Researcher: How does a binder grip a greasy patch fringed with acidic side chains? The target is a response regulator from Bacteriovoracaceae, and the binder is a 90-residue minibinder.

Target sequence: MDKKPILLIVDDNADLLEMYQEILQVDGVTTLAASSGAEALSICENNPNIQVIISDNNMGEMSGLQLLEKIKASYKPMPTFYLLTGAFDISEEKLKSMGGRALILKPFDLEAVLEIIKLDFKL

Starting binder: SPEEERVAAYLRIADLGFRIHKKQYEEEMEAAEGGDEEERERIEEEYEYNLEEMEELSKRALDLLREGRIREALVTFSELKKAITFALFR

This is the structural model for those sequences.
């Protein structure tokens, strides 16, 4: 059965989640949204066709890096994982050693990010 | 029509973007209350700088819509979306 690939957005700021979904809807990308790492894990369990995860790092109870660790431990193949950060605390080398694909540094052009993701994500 | 749907989506993005941008500013100013005046001035200058660009692009896009110049309005809305993204995700 053909299922459309899904992009999962994770950010604990509800306003920013709504903005992400509106922007992605304009570009025709099928998305799901999670307001926490725990919700993201639950969504992944219920949606095995999620191919790409974009997660903010600075989230309350579970950081984006902690989410990455849990995704890596739970899924083979692992969804492609991008981390949104404005912080100076994480290098791209460290992210990749944990299984992540790339950092997306704030501020960013979402259209440019989507072009890069299309190389990994058959849209 | 697909163009009308894109315009509607851009209008929602603009409304949401202006609202979030103002909310972020108010939260940053509240967090800086009683702090360094230089920090509060920097927050205000950044807000006003971003807002000026967003307002100019919004006015241009809406004017183009009123004139029936839909394709030009869509280009301007795309520029507005980019400006909003840079303002919000800092």
């Amino acid at each position: 059965m053909d299922k459309k690939p899904i992009l999962l957005i994770v950010d604990d700021n509800a306003d920013l989640l709504e903005m992400y979904q509106e922007i992605l809807q304009v570009d025709g990308v099928t998305t799901l949204a999670a307001s926490s790492g725990a919700e993201a894990l639950s969504i992944c369990e219920n949606n095995p066709n999620i191919q790409v995860i974009i997660s903010d790092n600075n989230m309350g109870e579970m950081s984006g890096l902690q989410l990455l660790e849990k995704i890596k431990a739970s899924y083979k193949p692992m969804p492609t994982f991008y981390l949104l950060t404005g912080a100076f605390d994480i290098s791209e080398e460290k992210l990749k050693s944990m299984g992540g694909r790339a950092l997306i540094l704030k501020p960013f052009d979402l259209e440019a990010v989507l072009e890069i993701i299309k190389l990994d994500f058959k849209l | 029509s697909p163009e009308e749907e894109r315009v509607a989506a851009y209008l929602r993005i603009a409304d949401l973007g202006f609202r979030i941008h103002k909310k972020q500013y108010e939260e940053e100013m509240e967090a800086a209350e009683g702090g360094d005046e230089e920090e509060r001035e920097r927050i205000e200058e950044e807000y006003e700088y971003n807002l000026e660009e967003m307002e100019e692009l919004s006015k241009r896009a809406l004017d183009l819509l009123r004139e029936g110049r839909i394709r030009e309005a869509l280009v301007t809305f795309s520029e507005l979306k980019k400006a909003i993204t840079f303002a919000l995700f800092r």

Modeller: It has to cover the hydrophobic centre while accommodating the charged rim. Here the binder's first and third helices and terminal loop meet target M19, I23 and F108, bordered by target D15, E22 and E111. All structures and outcomes are computational predictions, with nothing measured in a lab.

Researcher: The first step is L16→F/S78→P/F89→T, in the first helix, third helix and terminal loop.

Modeller: This is expected to be a much weaker binder, with no reliable placement. Binder L16 originally rests against target E18 and M19, and F89 against target L16, M19, Y20 and F108. Threonine probably covers too little, and proline may disrupt the third helix.

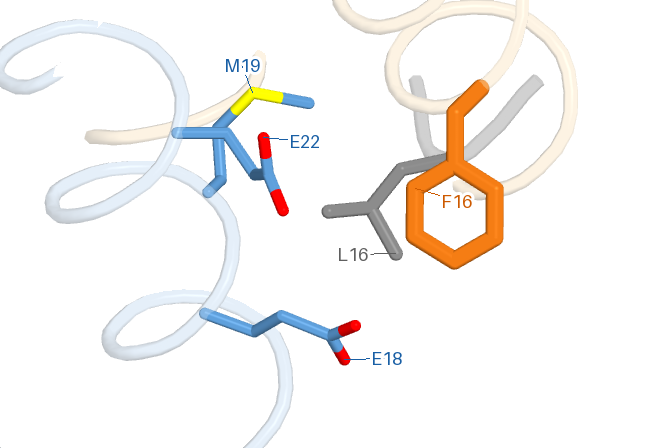
Binder L16→F overlaid on the earlier pose near target E18, M19 and E22, with the old side chain gray, the new orange and target residues blue. In every panel, a dashed line is a polar contact in that particular model; the description keeps to bonds found in a majority of the models.

Researcher: What about R19→H in the first helix, with T85→M/F86→M in the third?

Modeller: Weaker binding is predicted. Position 19 has no lasting contact either way. M85 meets target I23 and F108 more fully than threonine, but M86 keeps only target P107, losing F108, which may offset that.

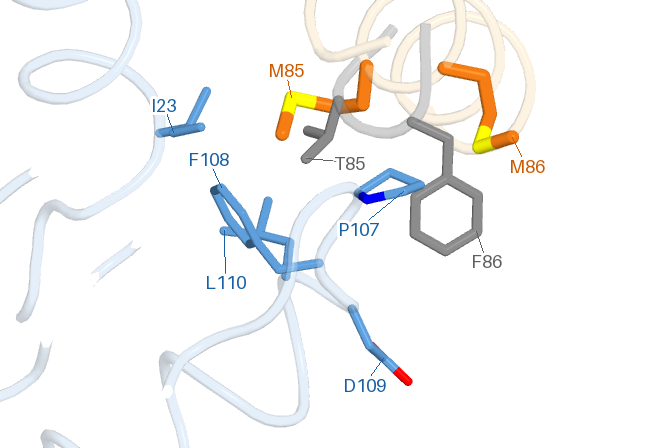
Binder T85→M/F86→M beside target I23, P107, F108 and L110.

Researcher: And A9→F/R19→H in the first helix, with R90→Q at the tail?

Modeller: Again, a weaker binder is expected. F9 grazes target E22 where alanine grazed V26, and Q90 brushes target K106 but no longer P107. Such marginal contacts leave the decline unexplained.

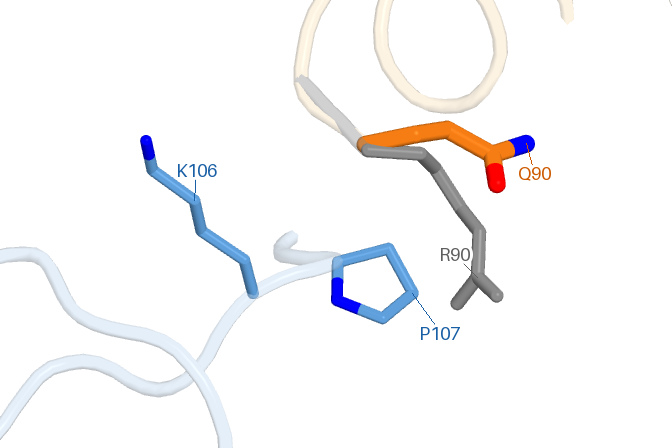
Binder R90→Q near target K106 and P107.

Researcher: Next is R19→M/K23→R/I84→E, across the first and third helices.

Modeller: Predicted binding falls sharply, and the placement is uncertain. Arginine could in principle preserve binder K23's salt bridge to target D15. Glutamate at 84, however, puts charge beside target M19, a plausible penalty.

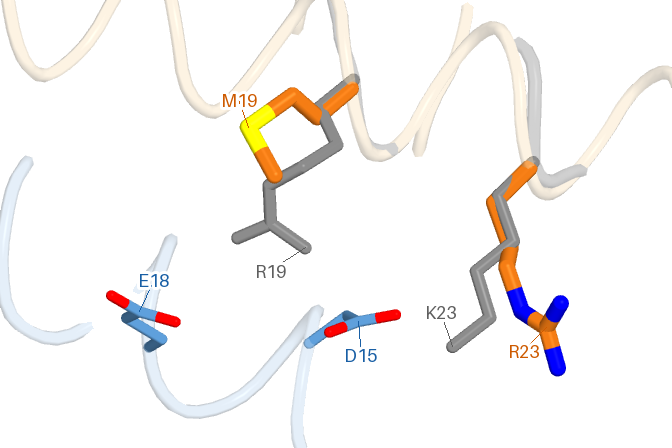
Binder R19→M/K23→R overlaid on the earlier pose near target D15 and E18.

Researcher: How about I13→H/T85→I/F89→Y, in the first helix, third helix and loop?

Modeller: Expect a far weaker binder, without a dependable pose. Binder I13 lies against target M19, E22, I23 and V26. Histidine there and a hydroxyl at 89 may both bring unwelcome polarity to largely hydrophobic contacts.

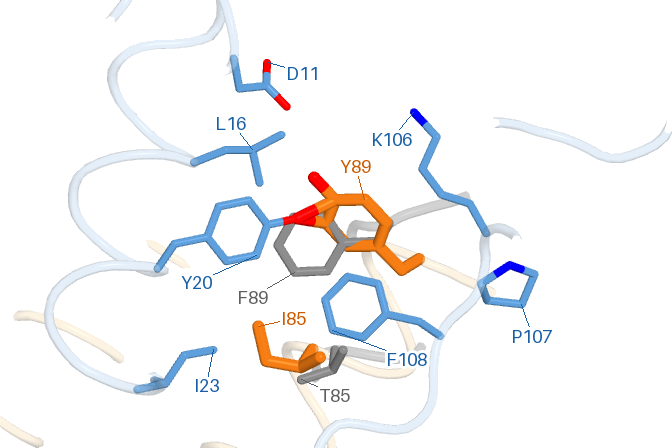
Binder F89→Y/T85→I among target L16, Y20, I23 and F108.

Researcher: Then G17→L/I20→M in the first helix, with I84→F in the third?

Modeller: It is predicted to bind much more weakly, and no convincing complex emerges. All three original residues touch target M19, G17 and I84 only lightly, so larger or longer replacements may crowd it.

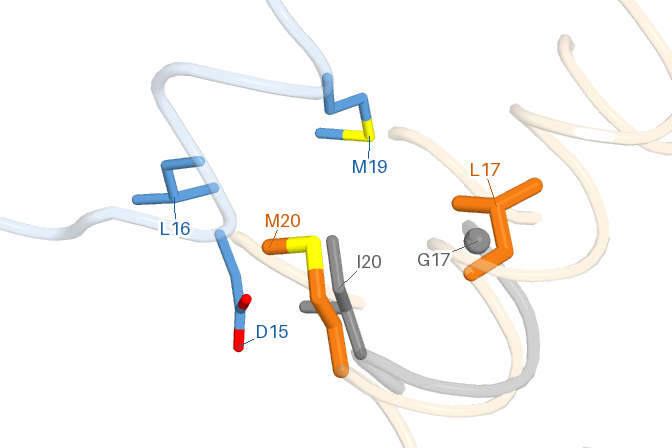
Binder I20→M/G17→L around target D15, L16 and M19.

Researcher: What of E67→Q in the second helix, with K81→A/T85→A in the third?

Modeller: This is expected to be a much stronger binder, and becomes the running best. Position 67 stays off the interface. A81 gives up lysine's contact with target I23 and salt bridges to D27 and E111, although binder K82 now pairs with E111. A85 settles against target F108 and L110, which threonine only grazed, and binder F89 gains target I23 and a backbone hydrogen bond to F108. Smaller side chains may let the helix sit closer, though no substitution is isolated.

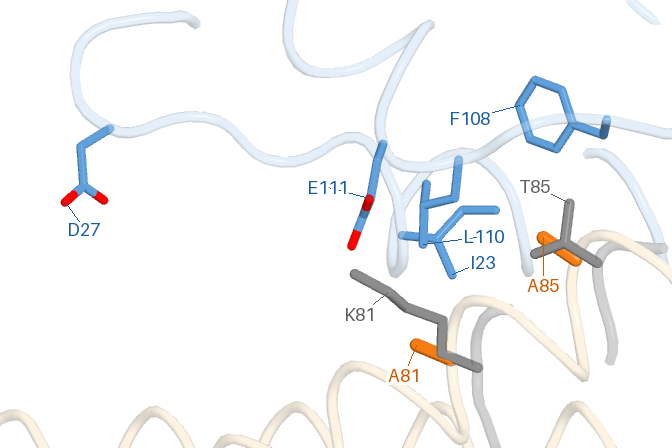
Binder T85→A/K81→A facing target I23, D27, F108, L110 and E111.

Researcher: From there, R12→K/I13→V/K23→E, all in the first helix?

Modeller: The prediction is a far weaker binder with no settled pose. Binder R12 and K23 had paired with target E22 and D15. Reversing the charge at 23 probably repels D15, while valine may fall short of I13's contacts with target E22 and I23.

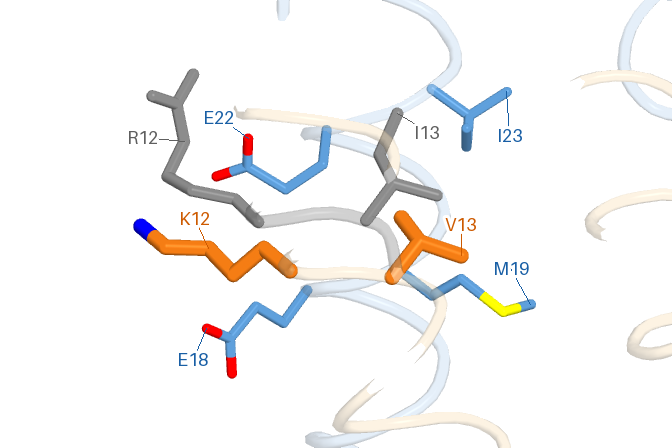
Binder I13→V/R12→K near target E18, M19, E22 and I23.

Researcher: And E4→A in the first helix, with I84→V/A85→V in the third?

Modeller: A stronger binder is expected, so these carry forward into the running best. Position 4 makes no lasting contact. V84 nestles against target M19, which isoleucine only brushed, and V85 retains target F108 and L110. Binder L88 gains target L16, although F89's backbone hydrogen bond disappears. The valines plausibly improve the fit together.

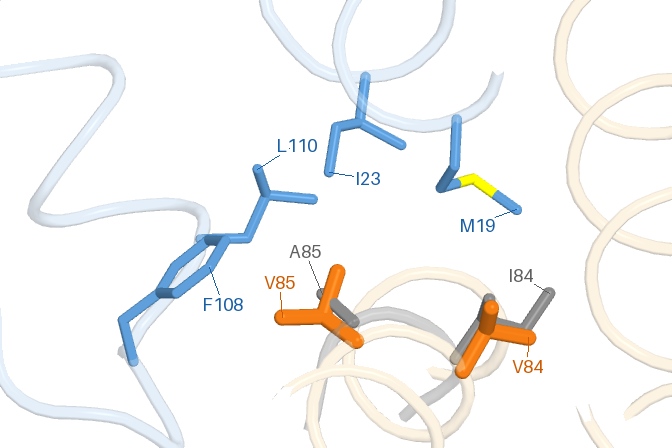
Binder A85→V/I84→V against target M19, I23, F108 and L110.

Researcher: Now R12→E in the first helix, with K82→L/L88→F in the third?

Modeller: Binding is predicted to be much weaker, with the pose unresolved. The substitutions remove the positive partners of target E22 and E111, and phenylalanine may be too bulky where binder L88 meets target L16 and M19.

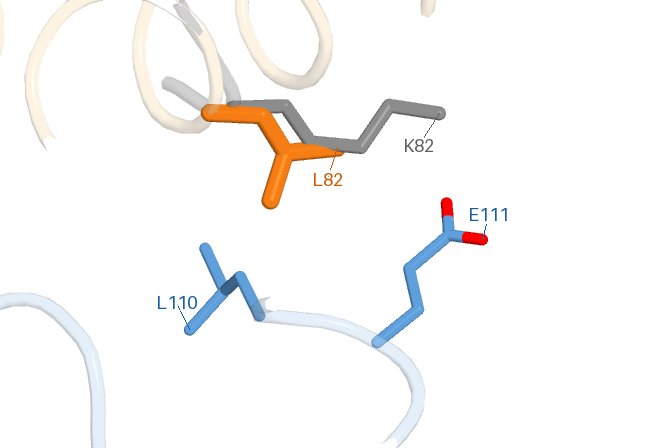
Binder K82→L overlaid on the earlier pose near target L110 and E111.

Researcher: What happens with I20→L/V84→I/F86→E, on those same helices?

Modeller: That gives a weaker predicted binder. L20 retains target D15 and M19, and E86 retains target P107, but I84 loosens its hold on target M19. Binder K82 loses target E111, and binder E27 approaches target D15, possibly adding repulsion.

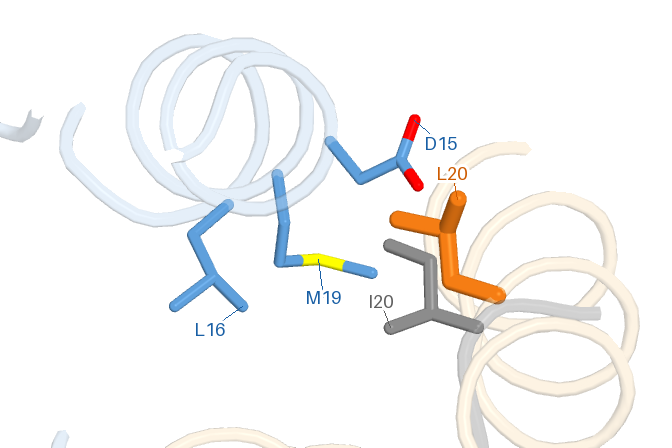
Binder I20→L beside target D15, L16 and M19.

Researcher: And L16→K in the first helix, with A81→K/V84→I in the third?

Modeller: Expected binding drops steeply. K16 forms salt bridges to target E18 and E22, and K81 to target D27. Yet K16 abandons target M19, I84 only skims it, and binder F89 loses target I23. The charge pairs seem poor compensation for hydrophobic contact.

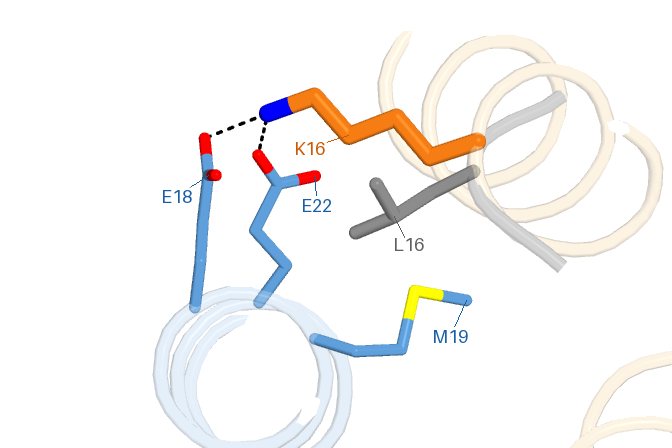
Binder L16→K near target E18, M19 and E22.

Researcher: How does L16→I/V85→L/F89→W fare, spanning both contact helices and the loop?

Modeller: It is expected to be a far weaker binder. I16 keeps leucine's partners, while L85 trades target L110 for I23. W89 leaves phenylalanine's hydrophobic pocket for target K106 and P107, suggesting that the larger ring does not fit.

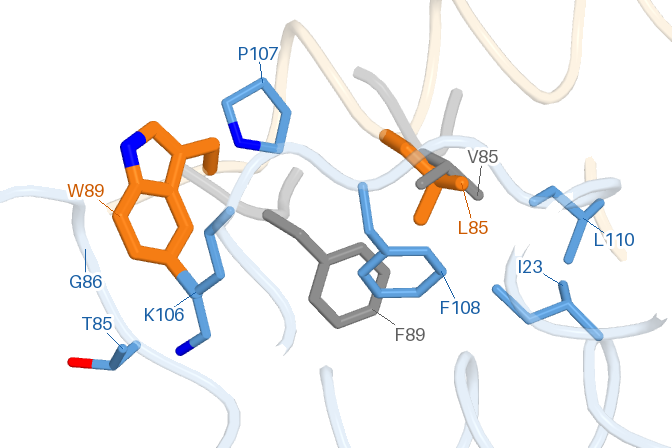
Binder F89→W/V85→L near target I23, K106, P107, F108 and L110.

Researcher: What about P2→S/L16→K in the first helix, with V84→I in the third?

Modeller: Much weaker binding is predicted. Position 2 stays clear of the target. K16 again pairs with target E18 and E22 at the expense of M19, from which binder I84 and L88 also withdraw. Uncovering that methionine is a likely cost.

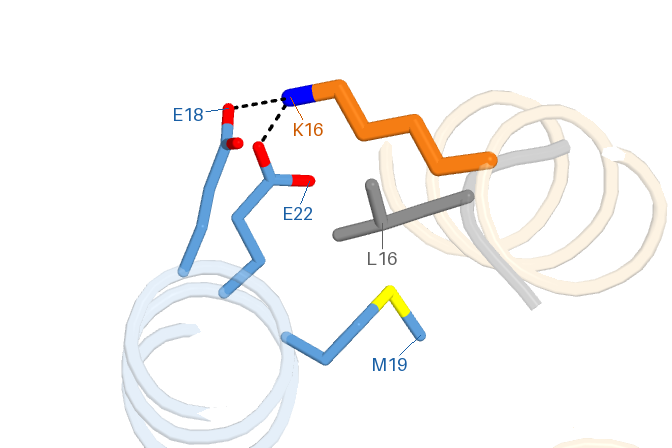
Binder L16→K alongside target E18, M19 and E22.

Researcher: And L16→K/K22→P in the first helix, with V85→A in the third?

Modeller: A far weaker binder is expected, with no trustworthy placement. Binder K22 has no regular target partner, but proline could distort its helix. Alanine previously reached the same target residues as V85, so the proline and the loss of binder L16 are likelier causes.

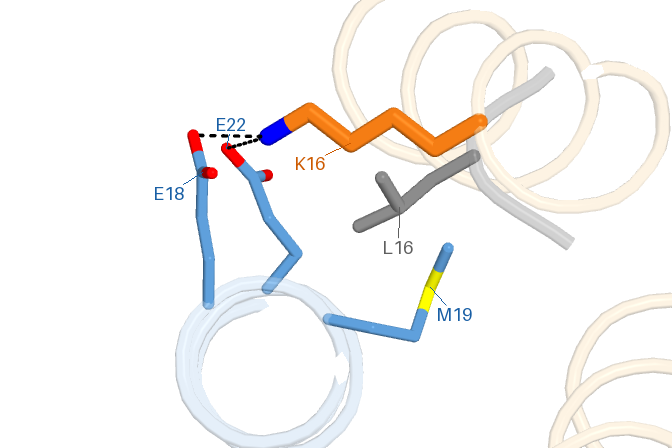
Binder L16→K with target E18, M19 and E22.

Researcher: Then A81→K/V84→I/V85→S, all in the third helix?

Modeller: This is predicted to bind more weakly. K81 pairs with target E111, but binder K82 loses that bridge. I84 only brushes target M19, and S85 only brushes target F108 and L110, probably leaving the hydrophobic patch less well covered.

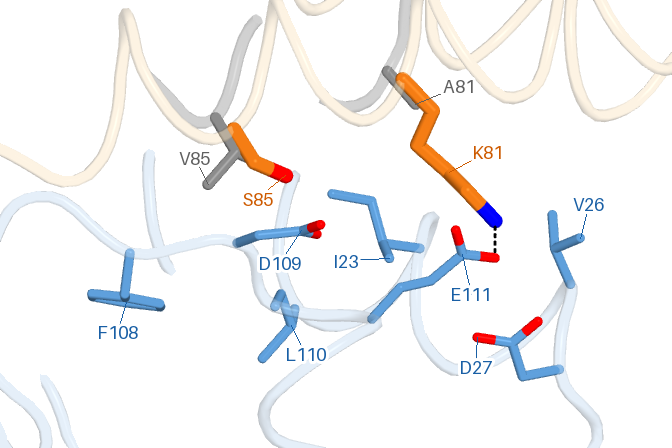
Binder V85→S/A81→K near target I23, F108, L110 and E111.

Researcher: Which design comes out best overall?

Modeller: The one carrying E4→A/E67→Q/K81→A/I84→V/T85→V relative to the start. It has a confidently modelled interface and is expected to be a much stronger binder.

Final sequence: SPEAERVAAYLRIADLGFRIHKKQYEEEMEAAEGGDEEERERIEEEYEYNLEEMEELSKRALDLLRQGRIREALVTFSELAKAVVFALFR

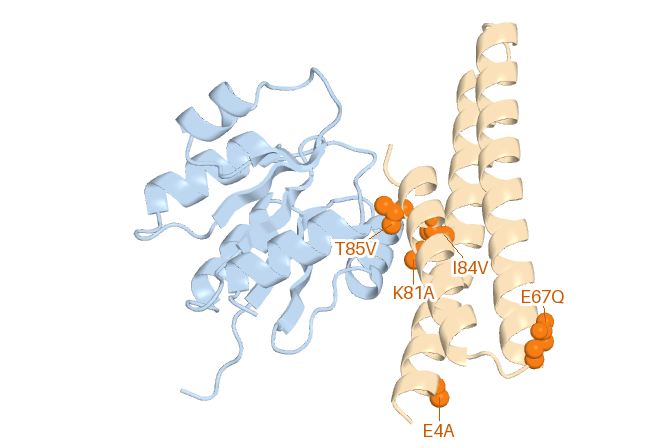
The final complex, with the target pale blue, the binder pale orange and side chains differing from the start as orange spheres.

Researcher: So what does this target want?

Modeller: The predictions favor closely fitted hydrophobic side chains, though substitutions come in groups, so individual preferences are inferences. Binder I13, L16, I20, V84 and L88 surround target M19, while F89 fills the pocket formed by target L16, M19, Y20, I23 and F108. The third helix suits alanine at 81, valine at 84 and a small nonpolar residue at 85, with F86 against target P107. At the rim, positive binder residues R12, K23 and K82 complement target E22, D15 and E111. The predictions discourage reversing those charges, putting prolines inside helices, enlarging the central side chains, or trading hydrophobic contact for extra salt bridges.